The starting design is a 113-residue nanobody, and it has no convincingly modelled position on its target, the molybdopterin synthase sulfur carrier subunit from Flavobacteriaceae. All structures here are computed, and the effect of each mutation is inferred from how favorable the modelled interface looks, with nothing measured.

Target sequence: MEVKLIYHGKLAELMKFATEPFHTEALTAADLSSELLKLHPELANSTFQLAQKNAIISGHDPISEGTIDIFPPFSGG

Starting nanobody: QVQLQESGGGLVQAGGSLRLSCAASGNTDGFYLMGWYRQAPGKEREFVAAIDTGGTTFYADSVKGRFTISRDNAKNTVYLQMNSLKPEDTAVYYCASLVFGYWGQGTQVTVSS

Residues are numbered sequentially along each chain, without an antibody numbering scheme. Each round mutates the reference, meaning the best design so far.

Do Y32E and L33F in CDR1, with V99L in CDR3, give the target a stronger partner? No, a weaker one is predicted. The mutations swap an aromatic ring for a negative charge and enlarge two hydrophobic side chains. Neither version settles on the target, so contacts cannot explain the loss, and no one mutation can be blamed. The starting design remains the reference.

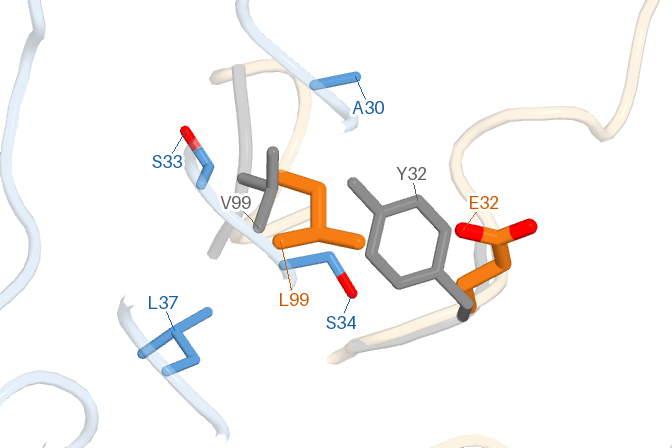
V99L and Y32E near target A30, S33, S34 and L37, with the old binder laid onto the new pose, old side chains in gray, new ones in orange and target residues in blue. Each close-up shows one of several predicted models, with close polar atoms joined by dashes; only those that persist from model to model count as bonds in the text.

Does D52E in CDR2 reduce the binder's affinity? Yes, predicted affinity decreases. Glutamate keeps the negative charge but carries it one carbon farther out. With no reliable placement before or after, the structural cause is unknown, and the binder keeps D52.

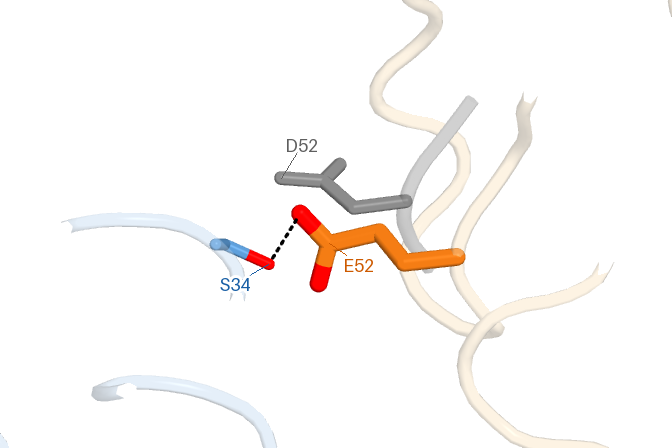
D52E beside target S34.

Does Y32V in CDR1 help or harm binding? It harms predicted binding. A small, branched side chain replaces the broad tyrosine ring. The lost surface may matter, but neither design docks clearly enough to tell. The binder keeps Y32.

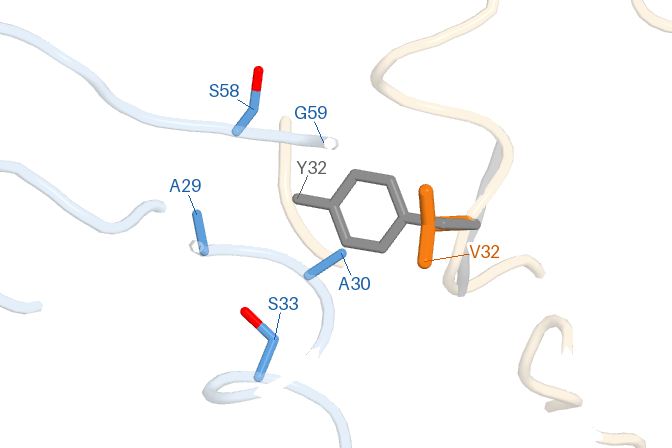
Y32V with target A29, A30, S33, S58 and G59.

Does F100G in CDR3 make a stronger partner than the reference? Yes, a stronger one is predicted, and a well-defined pose appears. Binder G100 forms a backbone-to-backbone hydrogen bond with target F48, and its backbone also bonds to target Q49. Both belong to a target strand. Glycine has no side chain and bends readily, which may let CDR3 lie close enough to pair with that strand. F100G enters the reference.

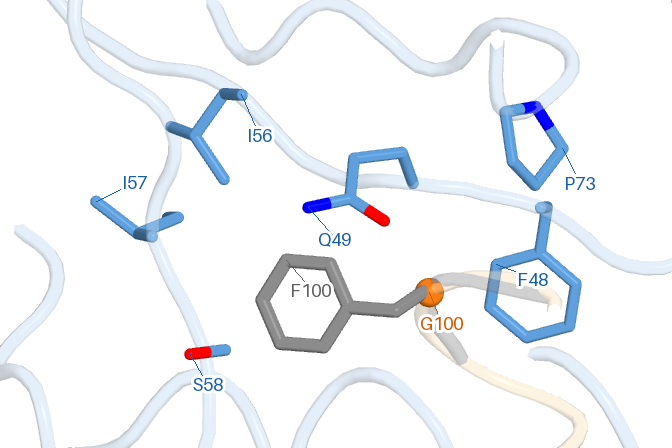
F100G with target F48, Q49, I56, I57, S58 and P73.

Do Y32I in CDR1, F58P in CDR2 and G100T in CDR3 together lower affinity? Yes, predicted affinity falls sharply. In the reference, binder Y32 rests against target A30 and G59, binder F58 lies on target L37 and K38, and binder G100 bonds to the strand. The variant removes both rings, crowds the glycine position and loses its defined pose. Any of these changes could contribute, and all are discarded.

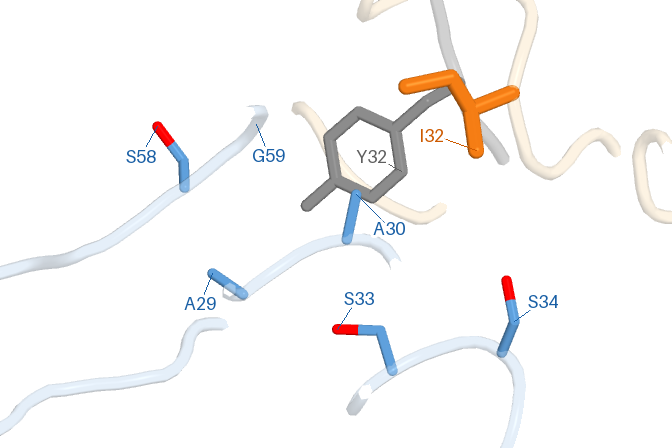
Y32I with target A29, A30, S33, S34, S58 and G59.

Is G100D in CDR3 a help or a harm? A harm, the prediction says. The glycine's backbone bonds to target F48 and Q49 give way to an uncertain placement. Aspartate adds bulk and charge where the two chains meet closely, and may obstruct their pairing. The binder keeps G100.

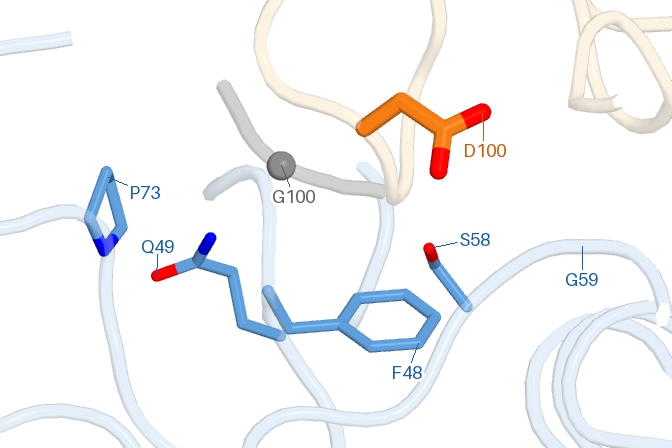
G100D with target F48, Q49, S58, G59 and P73.

Would L98Y in CDR3 give the target a stronger partner? No, a much weaker one is expected. Binder L98 makes its own backbone hydrogen bond with target F48, whereas the tyrosine variant finds no dependable pose. Tyrosine has the same backbone atoms, so its long, rigid side chain may be what keeps them from lining up. The leucine stays.

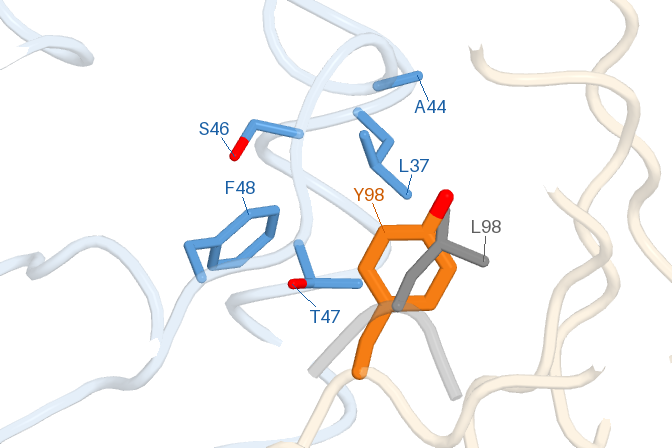
L98Y with target L37, A44, S46, T47 and F48.

Does G101L in CDR3 cost the binder affinity? Yes, a great deal in the prediction. Binder G101 only grazes target T47, P73 and S75, yet with leucine the whole pose becomes uncertain. A residue with little contact can still matter, perhaps by leaving room or letting the loop turn. The binder keeps G101.

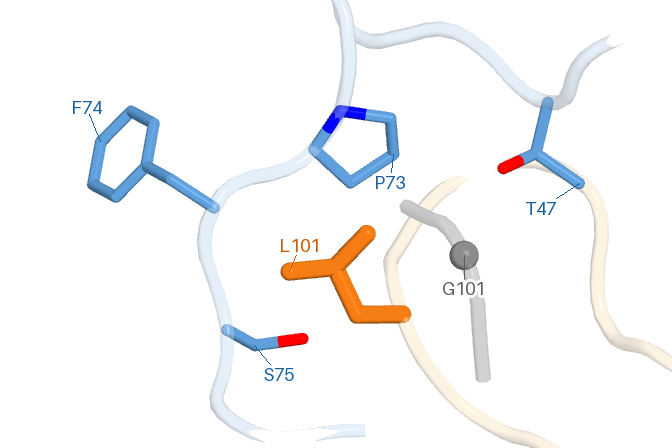
G101L near target T47, P73, F74 and S75, with the variant laid onto the earlier design's pose.

Does T56W in CDR2 help or harm binding? It helps predicted binding. The threonine touches target K38, while tryptophan covers both L37 and K38 on the target's helix. Its broad ring suits a leucine and the hydrocarbon stem of a lysine. The neighbors adjust too: binder D52 gains a salt bridge with target K38, and binder F58 moves from target L37 and K38 to P41. The gain may reflect this whole rearrangement, and T56W is carried forward.

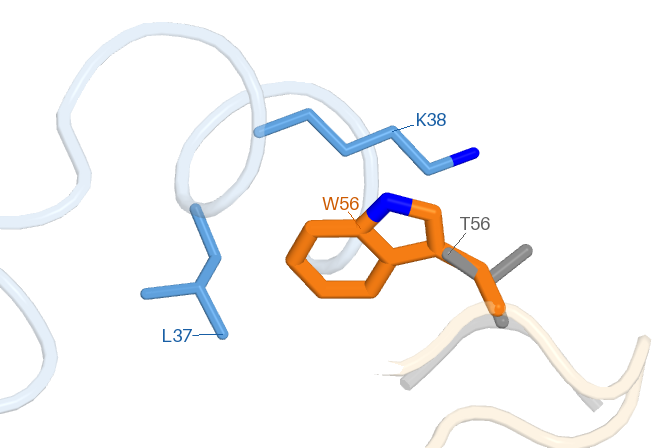
T56W with target L37 and K38.

Do Y32E in CDR1, with S97A and L98V in CDR3, make a stronger partner? No, the modelled partner is far weaker. In the reference, binder Y32 lies against target A30, S33 and G59, binder S97 brushes target T47, and binder L98 bonds to the backbone of target F48. The variant has no settled pose. Putting a charge on that largely uncharged patch could be costly, but so could trimming the CDR3 residues, and this round cannot separate them. None is kept.

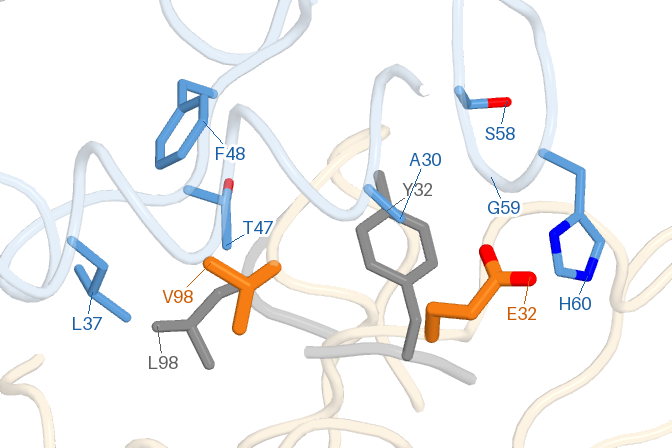
Y32E and L98V with target A30, L37, T47, F48, S58, G59 and H60.

Does G100H in CDR3 reduce affinity? Yes, computed affinity drops steeply. The glycine pairs with the backbone of target F48, while the histidine variant cannot be placed with confidence. Like phenylalanine and aspartate, histidine may demand more space than this position offers. The reference is unchanged.

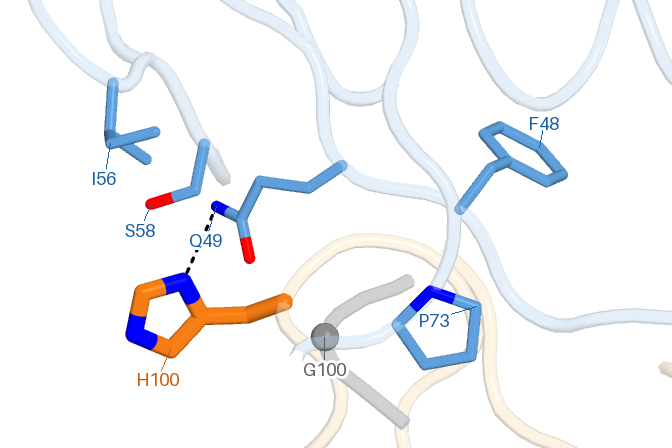
G100H with target F48, Q49, I56, S58 and P73.

Is S97T in CDR3 good or bad for binding? Good, as modelled. Both serine and threonine make only glancing contact with target T47, but next door binder L98 now packs against target L37. Threonine's branched side chain favors an extended backbone, so it may help indirectly by positioning its neighbor. S97T joins the reference.

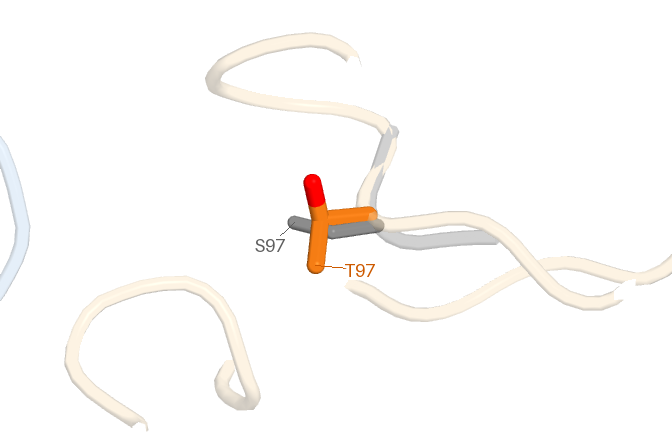
S97T, with no target residue close enough to be drawn.

Does W56G in CDR2 offer the target a stronger partner? No, a much weaker one is predicted. The tryptophan lies across target L37 and K38, whereas glycine makes no lasting contact. Binder F58 shifts from target P41 to K38, and binder L98 loses its contact with target L37. Tryptophan has now outperformed both threonine and glycine, suggesting that this position rewards broad coverage of the helix. It stays.

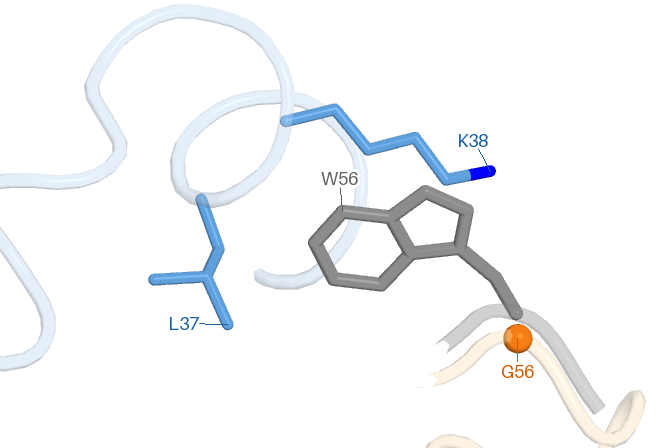
W56G with target L37 and K38.

Does T97L in CDR3 lower affinity? Yes, predicted affinity declines. Leucine, like threonine, scarcely reaches target T47. Elsewhere, binder D29 gains a backbone hydrogen bond with target G59, and binder Y32 packs against and hydrogen-bonds to target S33, but binder L98 lets go of target L37. Added contacts evidently do not guarantee a better design. Threonine may support this stretch of CDR3 better than either serine or leucine, and it is retained.

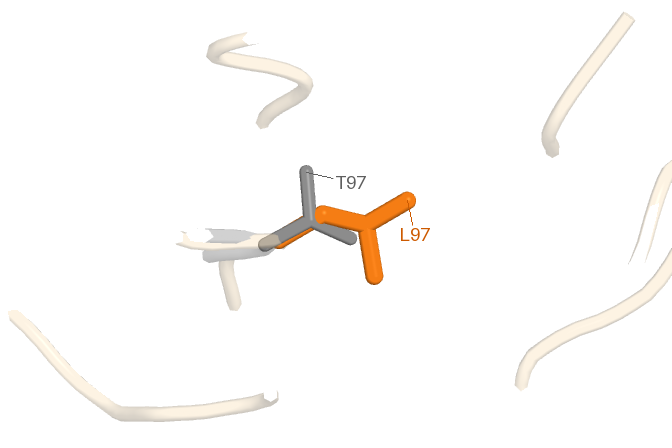
T97L, with no target residue near enough to be shown.

Do Y32F in CDR1, F58W in CDR2 and L98I in CDR3 together help or harm binding? They help, in the prediction. Binder F32 keeps the tyrosine's contacts with target A30 and G59, so these do not need the hydroxyl. Binder F58 lies on target P41 and A44, whereas W58 packs on target L37 and K38 and hydrogen-bonds to the L37 backbone. Tryptophan's ring NH can donate such a bond, which phenylalanine cannot.

Binder I98 preserves the backbone bond with target F48 and packs against that residue instead of target L37. Binder W56 also gives up its contact with target L37. No mutation is tested alone, so the credit belongs to the set, and all three enter the reference.

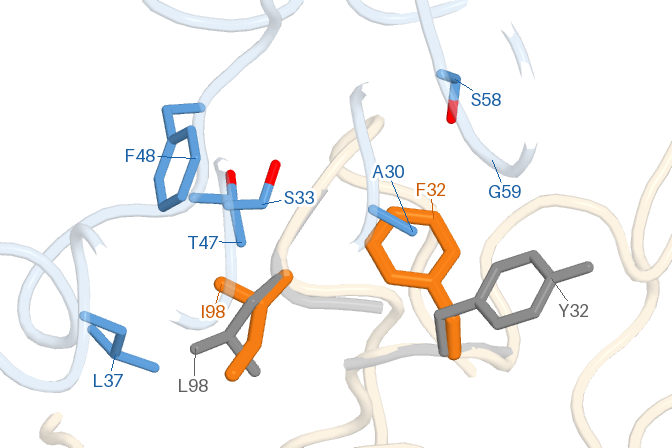
Y32F and L98I with target A30, S33, L37, T47, F48, S58 and G59.

Does G100A in CDR3 give the target a stronger partner? No, a far weaker one is computed. Alanine keeps the backbone bond with target F48 and even adds one to target Q49, so the contacts do not explain the loss. Even a methyl group may crowd the site or strain a backbone shape that glycine adopts easily, which would fit the poor showing of every other residue tried here. The binder keeps G100.

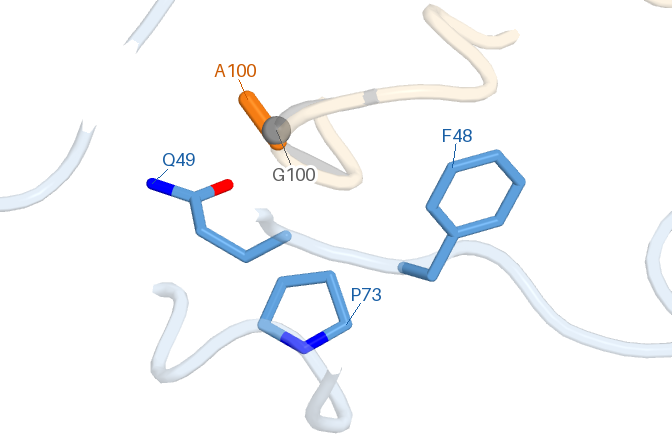
G100A with target F48, Q49 and P73.

The best design overall carries Y32F, T56W, F58W, S97T, L98I and F100G. It is predicted to bind far better than the start, although confidence in its modelled interface is only moderate.

Final nanobody: QVQLQESGGGLVQAGGSLRLSCAASGNTDGFFLMGWYRQAPGKEREFVAAIDTGGWTWYADSVKGRFTISRDNAKNTVYLQMNSLKPEDTAVYYCATIVGGYWGQGTQVTVSS

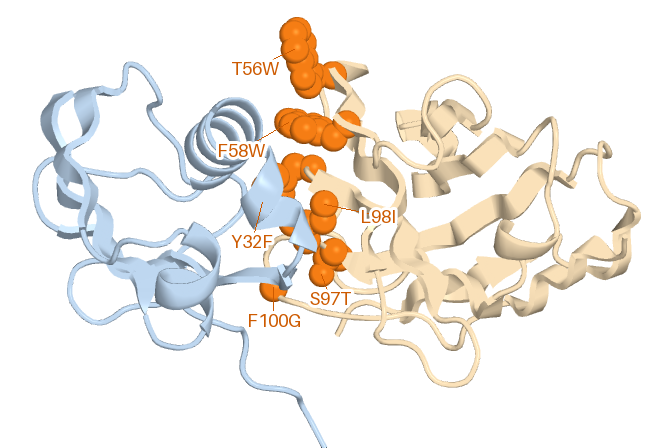
The whole final complex, with the target in pale blue, the binder in pale orange and side chains that differ from the start as orange spheres.

The predictions favor a binder that pairs with the target's strand while covering the nearby helix. At the strand, binder I98 and G100 form backbone bonds with target F48, and binder I98 and V99 pack against it. This appears to call for glycine at binder positions 100 and 101, an aliphatic side chain at 98 and a supporting threonine at 97.

On the helix, the predictions favor large aromatic side chains, with binder W56 on target K38 and binder W58 on target L37 and K38. Binder F32 covers target A30 and the loop residue G59, binder L33 meets target S33 and L37, and the short, polar side chain of binder D52 hydrogen-bonds to target S34. The framework contributes too, though no round tests it: binder Y37 bonds to the backbone of target A44, binder F47 packs on that same alanine, and binder W103 rests on target T47.

In the binder, the predictions argue against adding side chains at 100 or 101, placing tyrosine at 98 or leucine at 97, lengthening D52, and giving up the ring at 32 or 56.